Student: The target is ribosome hibernation promoting factor from the PVC group.

Target sequence: MQINVTGRHVDITDAIRDHIHGKVQHAFADFPKTENVHVVLDLEKHRHFAEIQVQGAQHARIEGKAESDDMYTSIDEAIERAEKQLRRLRDKRRSRHPEGLGEMEAHGE

Starting nanobody sequence: DVQLQESGGGLVQAGGSLRLSCAASGSISDLYTIGWWRQAPGKEREFVARITSKGRTYLADSVKGRFTISIDSAENTLALQMNRLKPEDTAVYYCFAYSGSDYWGQGTQVTVSS

Folding the sequences together gives this model.
């Protein structure tokens, strides 16, 4: 998984970069087919913007966006929103292909 | 340039409580975020808690329900109340501020004996 961070009107500090890397790796641990994660940060006065774009082999680009008075909060919320979208997509696939527990029980006489 | 000084660390038995304080050289109201991070030996530094300029608080899942973070605006200090401490909470605790740049205190040792 490749993680890229871009700052538009804000410096990407070592602490911000470490926070993003840790959060992204943790949030998408259950999605091993994730290939690229691009995080874009922006700052306008007190408005802190974070956007995360997630790309993998089995889906169109997923994105999460957030704005708050704190860059760390915006990063966290953007990642959480992207994770929610990936989780919904995975759950939709699972409901279409349920596990075959009933098959074994149907023949246990 | 913001300077941060932690105090209140020490040795405490498991199940005990400890209160950390952080004094800032400038007005805390001028910061986007102020909070606490910690680092245990051999581990990466991890987030503990923070407060935003609008007073919203955020805590790591591992400390929710046990730790409380607050600001005393009159004294210009940040506090972390740590209750029901566990040996896993043993670490150096750093006061942290963000205002377009990162500012770190020198850290205070918290040791929780079993």
């Amino acid at each position: 998984m490749q993680i890229n961070v871009t700052g538009r009107h804000v410096d990407i500090t070592d602490a911000i970069r470490d926070h993003i890397h840790g959060k992204v790796q943790h949030a998408f641990a259950d999605f091993p087919k994730t290939e690229n994660v691009h995080v874009v940060l922006d700052l306008e006065k007190h408005r802190h913007f974070a956007e995360i774009q997630v790309q993998g082999a089995q889906h169109a680009r997923i994105e999460g966006k957030a704005e708050s008075d704190d860059m760390y909060t915006s990063i966290d919320e953007a990642i959480e929103r992207a994770e929610k979208q990936l989780r919904r997509l995975r759950d939709k696939r699972r409901s279409r292909h349920p596990e075959g527990l009933g098959e074994m029980e149907a023949h246990g006489e | 340039d913001v300077q941060l000084q932690e105090s209140g660390g020490g040795l405490v038995q498991a199940g005990g409580s400890l209160r950390l304080s952080c004094a800032a050289s400038g007005s805390i109201s001028d910061l986007y975020t102020i909070g606490w991070w910690r680092q245990a030996p051999g581990k990466e530094r991890e987030f503990v808690a923070r407060i935003t300029s609008k007073g919203r608080t955020y805590l790591a899942d591992s400390v929710k329900g046990r730790f409380t973070i607050s600001i005393d605006s009159a004294e210009n200090t940040l506090a972390l109340q740590m209750n029901r401490l566990k040996p896993e909470d043993t670490a150096v605790y750093y006061c942290f501020a963000y205002s377009g740049s990162d500012y770190w205190g020198q850290g205070t040792q918290v040791t929780v004996s079993s």

Tutor: Every structure and binding effect we discuss is computed rather than measured.

Student: Numbering sequentially along each chain, the first trial changes the binder's Asp102 to Glu. Does this variant bind more tightly or more loosely than the starting sequence?

Tutor: More loosely, by prediction. This mutation in the CDR3 loop keeps the negative charge and lengthens the side chain. Neither version has a reliable placement on the target, so contacts cannot explain the difference. The starting design remains the parent sequence.

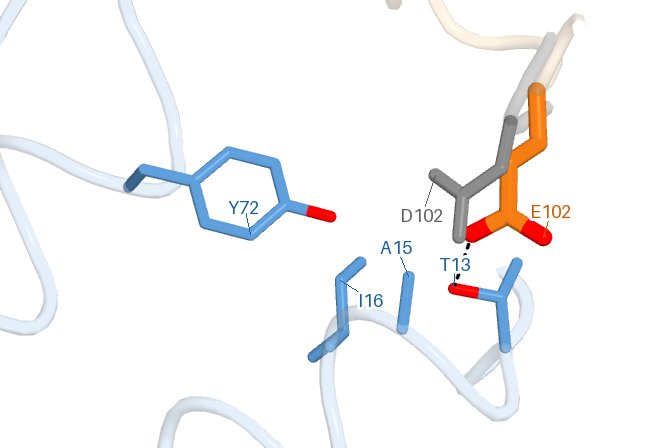
Asp102 to Glu, with the old side chain in gray, the new one in orange, and target Thr13, Ala15, Ile16 and Tyr72 in blue. The close-ups each come from a single predicted structure, whose polar contacts are dashed; the text counts only contacts that most of the models share.

Student: Does Thr52 to Ser, together with Ser101 to Asp, strengthen the binder's hold?

Tutor: Yes, it strengthens predicted binding, and the binder now takes up a well-defined position. In CDR2, Ser52 rests against target Asp70, while Asp101 in CDR3 only grazes target Thr13. Removing threonine's methyl group may let CDR2 sit closer, but neither mutation can be credited alone. Both enter the parent sequence.

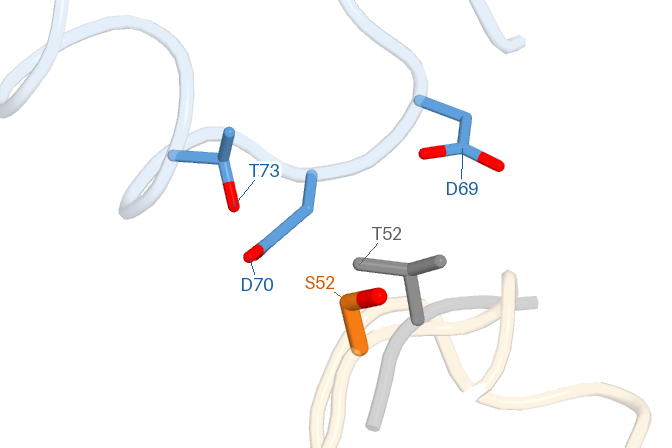
Thr52 to Ser, shown with target Asp69, Asp70 and Thr73.

Student: What is your verdict on Ser53 to Tyr with Gly100 to Pro: a help, a hindrance, or neither?

Tutor: A predicted hindrance. In the parent sequence, Ser53 in CDR2 hydrogen-bonds to target Asp69, and Gly100 in CDR3 lightly brushes target Thr13. The variant cannot be placed reliably. Tyrosine may disrupt that bond, or proline may restrict the loop's shape.

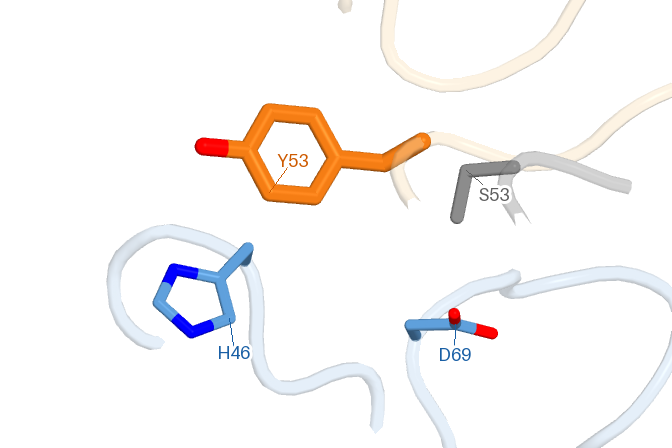
Ser53 to Tyr, shown with target His46 and Asp69.

Student: Does Ser52 to Gln enhance binding?

Tutor: No, it greatly reduces predicted binding. Ser52 lies against target Asp70, and with glutamine no dependable complex emerges. Both side chains are polar, so the likely difficulty is glutamine's extra length.

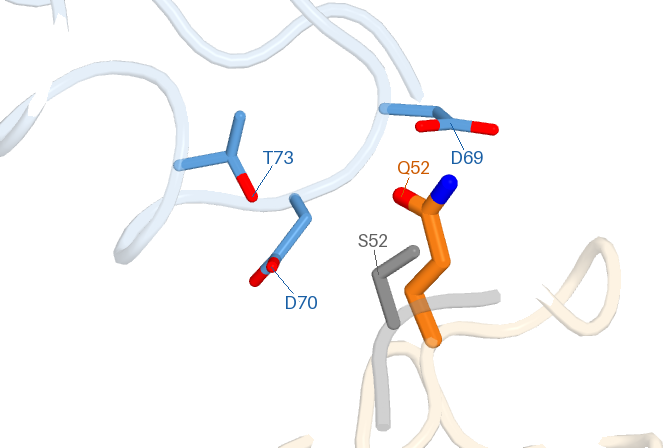
Ser52 to Gln beside target Asp69, Asp70 and Thr73.

Student: Does Arg50 to Ser with Ser53 to Arg help or hurt?

Tutor: It hurts badly in the prediction. Arg50 in CDR2 forms salt bridges with target Asp70 and Asp76 and leans on target Tyr72, while Ser53 bonds to target Asp69. The variant has no clear binding position. Serine lacks the reach and charge to replace Arg50 at this acidic patch, a plausible cause, though the trial does not separate the mutations.

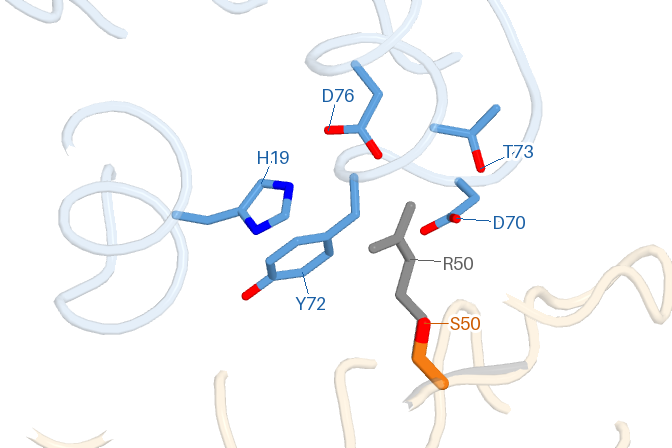
Arg50 to Ser, laid onto the parent sequence's pose, with target Asp70, Tyr72, Thr73 and Asp76.

Student: How would you rate Ser52 to Arg: helps, hurts, or neutral?

Tutor: It hurts computed binding severely. Serine's contact with target Asp70 gives way to an uncertain placement. A positive charge looks attractive near aspartate, but there is probably too little room here for arginine.

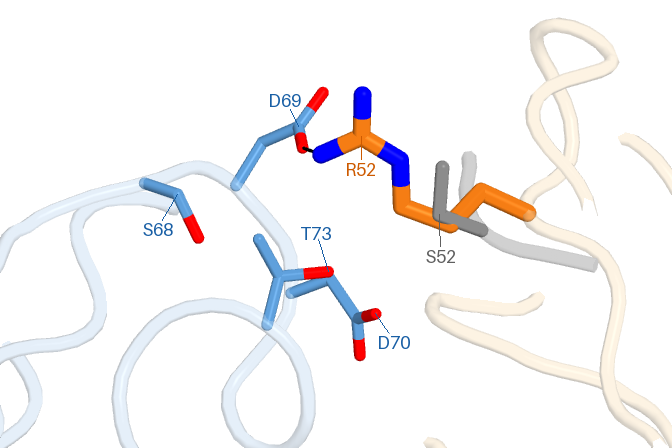
Ser52 to Arg, shown with target Ser68, Asp69, Asp70 and Thr73.

Student: With Thr33 to His and Asp101 to Glu, is binding tighter or looser than for the parent sequence?

Tutor: Much looser, as modelled. Thr33 in CDR1 hydrogen-bonds to target Asp70 and sits against target Tyr72, whereas Asp101 hardly meets target Thr13. The variant's contacts are uncertain. Histidine's ring may not fit where the compact threonine does, although Glu101 could also contribute.

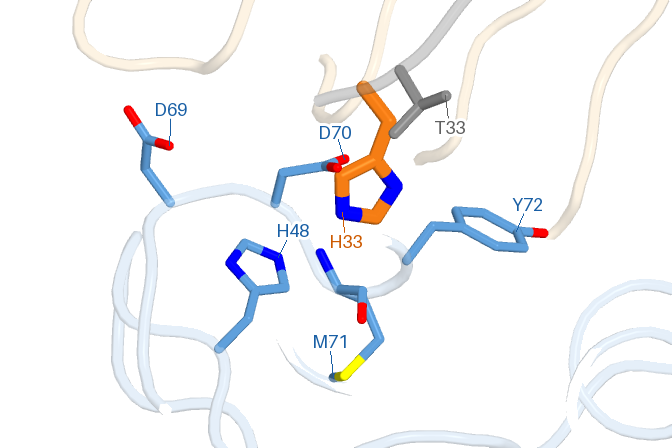
Thr33 to His, shown with target His48, Asp70, Met71 and Tyr72.

Student: Do Tyr58 to His and Asp102 to Ser strengthen the hold?

Tutor: No, predicted binding gets far weaker. Tyr58 in CDR2 touches and hydrogen-bonds to target Thr73. Asp102 nestles against target Thr13 and Ala15, bonding to the former and to the backbone of the latter. The variant finds no convincing position, perhaps because these shorter side chains cannot reach the same partners.

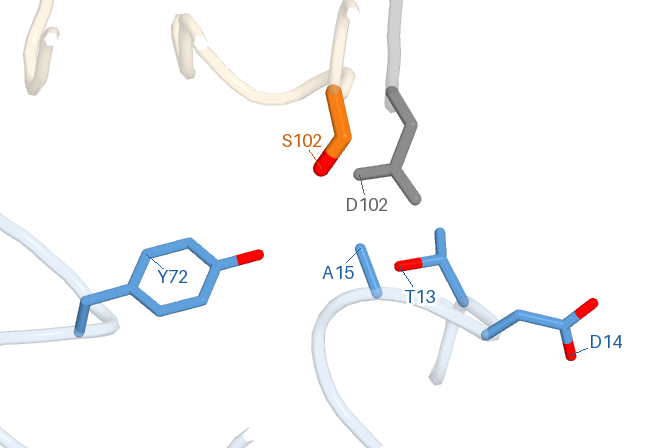
Asp102 to Ser, shown with target Thr13, Asp14, Ala15 and Tyr72.

Student: Is Arg50 to Tyr with Tyr58 to Asp a help, a hindrance, or neither?

Tutor: A major hindrance, by computation. It replaces the arginine that pairs with target Asp70 and Asp76 and the tyrosine that bonds to target Thr73, leaving no trustworthy complex. Removing a positive charge while adding a negative one probably suits this acidic helix poorly.

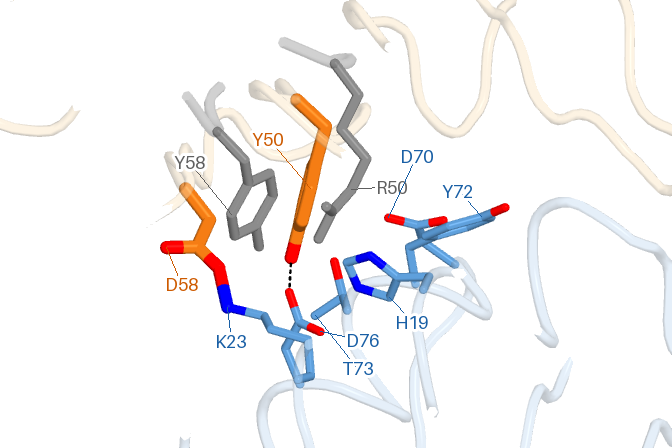
Arg50 to Tyr and Tyr58 to Asp, with target Asp70, Tyr72, Thr73 and Asp76.

Student: Does Tyr98 to Arg with Asp102 to Gly enhance binding?

Tutor: No, it is predicted to reduce binding sharply. Tyr98 in CDR3 lies against target Ile16 and Tyr72, largely nonpolar partners that may suit a ring better than a charge. Glycine has no side chain to reproduce Asp102's bonds to target Thr13 and Ala15. Either loss could explain why the variant has no settled position.

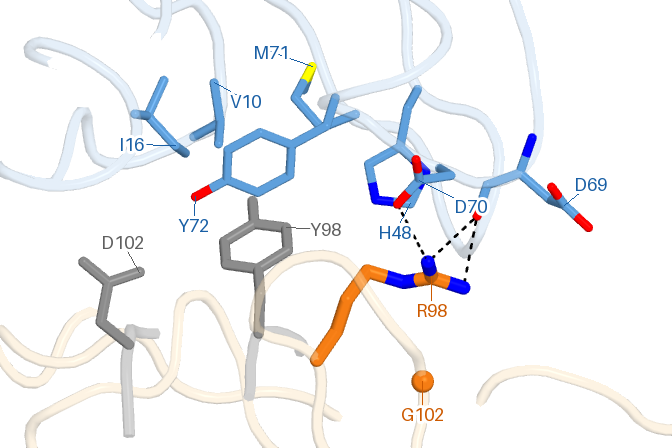
Tyr98 to Arg and Asp102 to Gly, with target Val10, Ile16, Met71 and Tyr72.

Student: Does Phe96 to Tyr help or hurt?

Tutor: It helps predicted binding greatly. This CDR3 ring keeps its packing against target Ala15 and Tyr72 and gains a hydrogen bond to Tyr72. Elsewhere, binder Tyr32 gains a bond to the backbone of target Lys45, and binder Asp102 to that of target Asp14, while binder Tyr98 loses contact with Tyr72. The added hydroxyl seems to supply a polar anchor without sacrificing the ring's fit. Tyr96 joins the parent sequence.

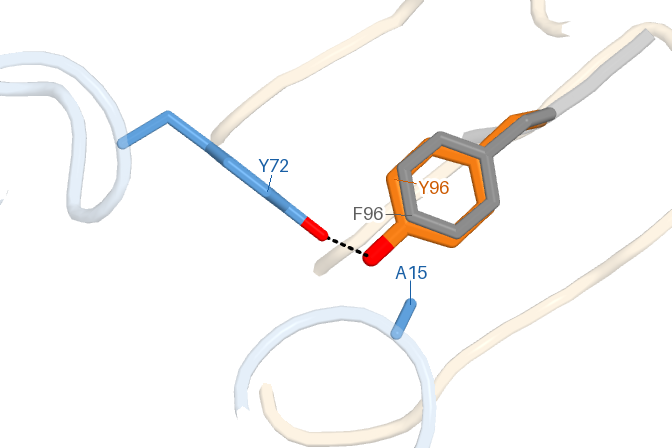
Phe96 to Tyr beside target Ala15 and Tyr72.

Student: How do you rate Tyr96 to Glu?

Tutor: It hurts heavily in the prediction. The ring that meets target Ala15 and Tyr72 is gone, and the binder's placement becomes uncertain. Glutamate can accept hydrogen bonds, but a flexible, charged group is probably a poor substitute for that aromatic surface.

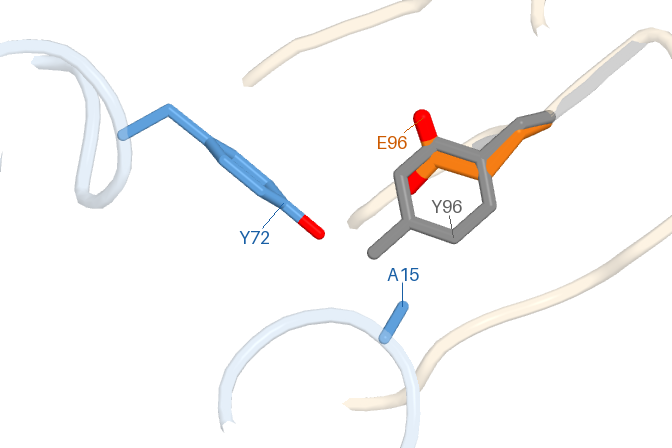
Tyr96 to Glu, laid onto the parent sequence's pose, with target Ala15 and Tyr72.

Student: Do Lys54 to Tyr and Asp102 to Ala make binding tighter or looser?

Tutor: Far looser, by prediction, with no reliable complex. Lys54 in CDR2 rests on target Asp69 and bonds to it through its own backbone, which tyrosine could in principle still do. Alanine cannot reproduce Asp102's bonds to target Thr13 and the backbone of Asp14 and Ala15. That makes Ala102 the likelier culprit, though it is not isolated here.

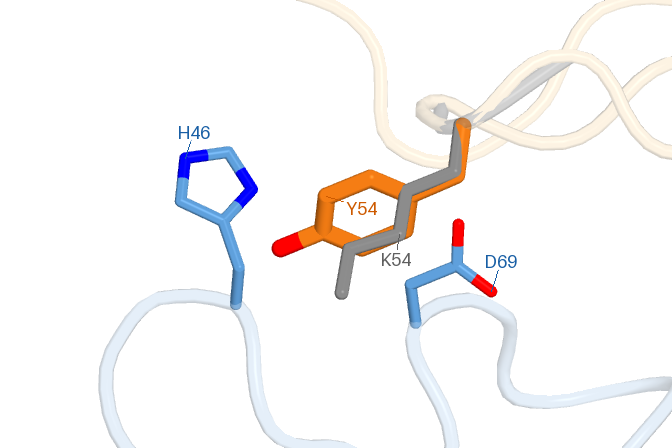
Lys54 to Tyr, laid onto the parent sequence's pose, with target His46 and Asp69.

Student: Does Ser52 to Phe strengthen the hold?

Tutor: No, modelled binding gets much weaker. Ser52 now hydrogen-bonds to target Asp69 as well as touching Asp70, and the variant has no dependable placement. Phenylalanine removes the hydroxyl and adds bulk. Together with glutamine and arginine, it points to a space too tight for large side chains.

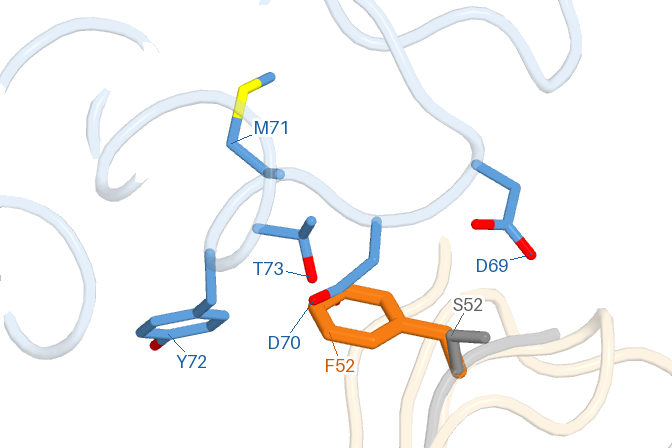
Ser52 to Phe, laid onto the parent sequence's pose, with target Asp69, Asp70 and Thr73.

Student: What is your verdict on Tyr32 to Trp with Ser53 to Arg?

Tutor: A help, according to the prediction. In CDR1, Trp32 keeps tyrosine's packing against target Leu43 and His48, but gives up its contact with target His46 and its bond to the Lys45 backbone. Arg53 hydrogen-bonds to that His46, replacing serine's bond to the backbone of target Asp69. Binder Tyr98 also gains contact with target Thr13, Met71 and Tyr72.

The loops may be settling into a closer fit, though neither mutation earns the credit alone. Arg53 is tolerated here, which supports suspecting the loss of Arg50 in their earlier pairing. Trp32 and Arg53 both enter the parent sequence.

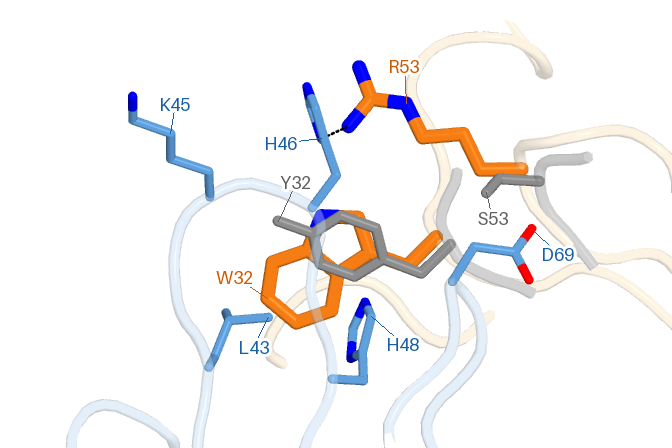
Tyr32 to Trp and Ser53 to Arg, with target Leu43, Lys45, His46, His48 and Asp69.

Student: Does Asp102 to Leu enhance binding?

Tutor: No, it reduces predicted binding drastically. Aspartate bonds to target Thr13 and the backbone of Asp14 and Ala15, while the leucine variant lacks a clear position. That backbone begins a helix, where exposed amide groups commonly welcome a negative charge. Leucine has a similar branched shape but cannot make those bonds, which suggests that the polar chemistry matters.

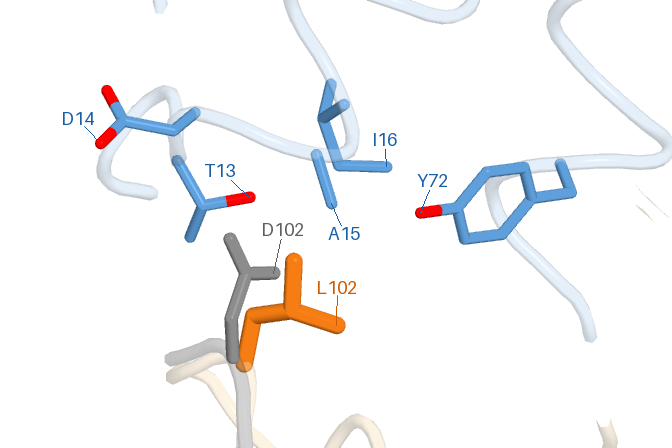
Asp102 to Leu, laid onto the parent sequence's pose, with target Thr13, Asp14 and Ala15.

Student: Do Arg53 to Lys and Asp102 to Ser help or hurt?

Tutor: They hurt a great deal, as computed. Lys53 loses the bond to target His46 and only skims target Asp69. Ser102 still touches and bonds to target Thr13, but loses the backbone bonds and the packing against Ala15. Binder Trp104 picks up contact with that alanine, while binder Ser52 loses its bond to Asp69 and binder Tyr98 its contact with Thr13. Serine seems to do only part of aspartate's job, though lysine may share the blame.

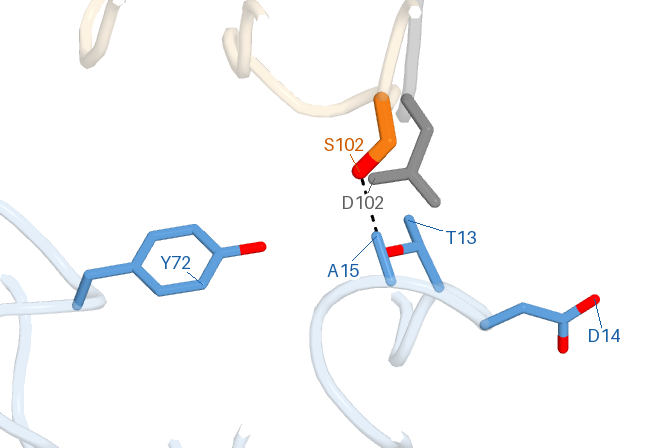
Asp102 to Ser beside target Thr13, Asp14, Ala15 and Tyr72.

Student: How would you rate Tyr98 to Thr: helps, hurts, or neutral?

Tutor: It hurts predicted binding severely. Tyr98 spans target Thr13, Ile16, Met71 and Tyr72, whereas threonine only just reaches Tyr72. Binder Trp32 gains contact with target Val10, but binder Asp102 loses its bond to the backbone of target Asp14. Threonine is probably too small to fill the space between these helices.

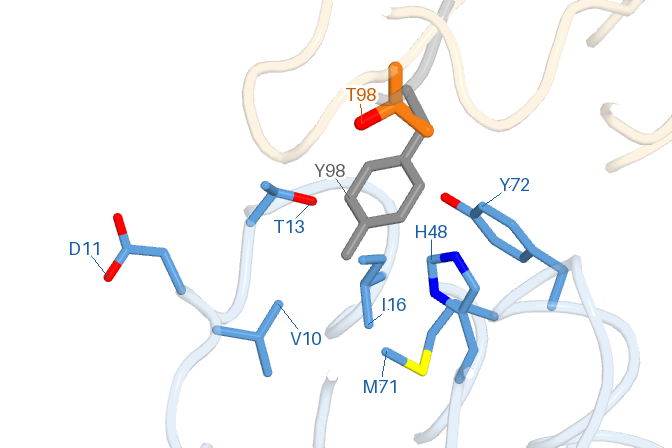
Tyr98 to Thr, shown with target Val10, Thr13, Ile16, Met71 and Tyr72.

Student: Which design comes out best overall?

Tutor: The one carrying Tyr32 to Trp, Thr52 to Ser, Ser53 to Arg, Phe96 to Tyr and Ser101 to Asp. It is predicted to bind far better than the starting design, with a confidently modelled interface.

Final sequence: DVQLQESGGGLVQAGGSLRLSCAASGSISDLWTIGWWRQAPGKEREFVARISRKGRTYLADSVKGRFTISIDSAENTLALQMNRLKPEDTAVYYCYAYSGDDYWGQGTQVTVSS

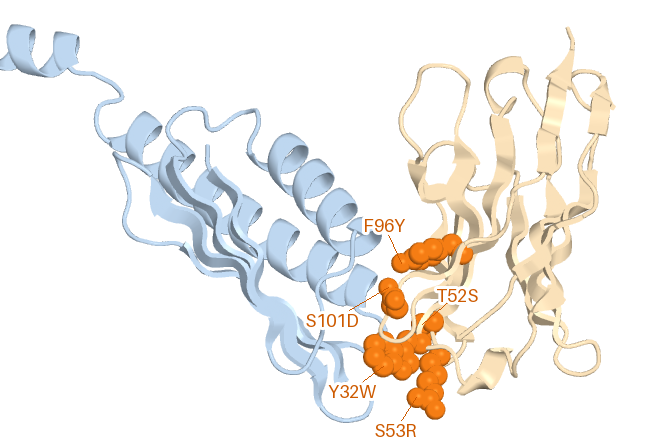
The whole final complex, with the target in pale blue, the binder in pale orange, and side chains that differ from the start as orange spheres.

Student: So what does this target want from a binder?

Tutor: At the target's acidic patch of Asp69, Asp70 and Asp76, the predictions favor the binder's Arg50 for salt bridges, with small hydroxyl side chains at 33 and 52. Binder Tyr58 and the Lys54 backbone add hydrogen bonds nearby. They also favor tyrosines at binder positions 96 and 98 around target Tyr72, which framework Trp37 touches too, and Asp102 at the start of the helix following target Thr13. Binder Trp32 and Arg53 are favored as a pair, facing target Leu43, His46 and His48.

The clearest evidence comes from single mutations, where the predictions argue against bulk at 52, giving up the rings at 96 or 98, and making Asp102 longer or nonpolar. Paired mutations suggest, less directly, that Arg50, Thr33 and Tyr58 are also best left in place.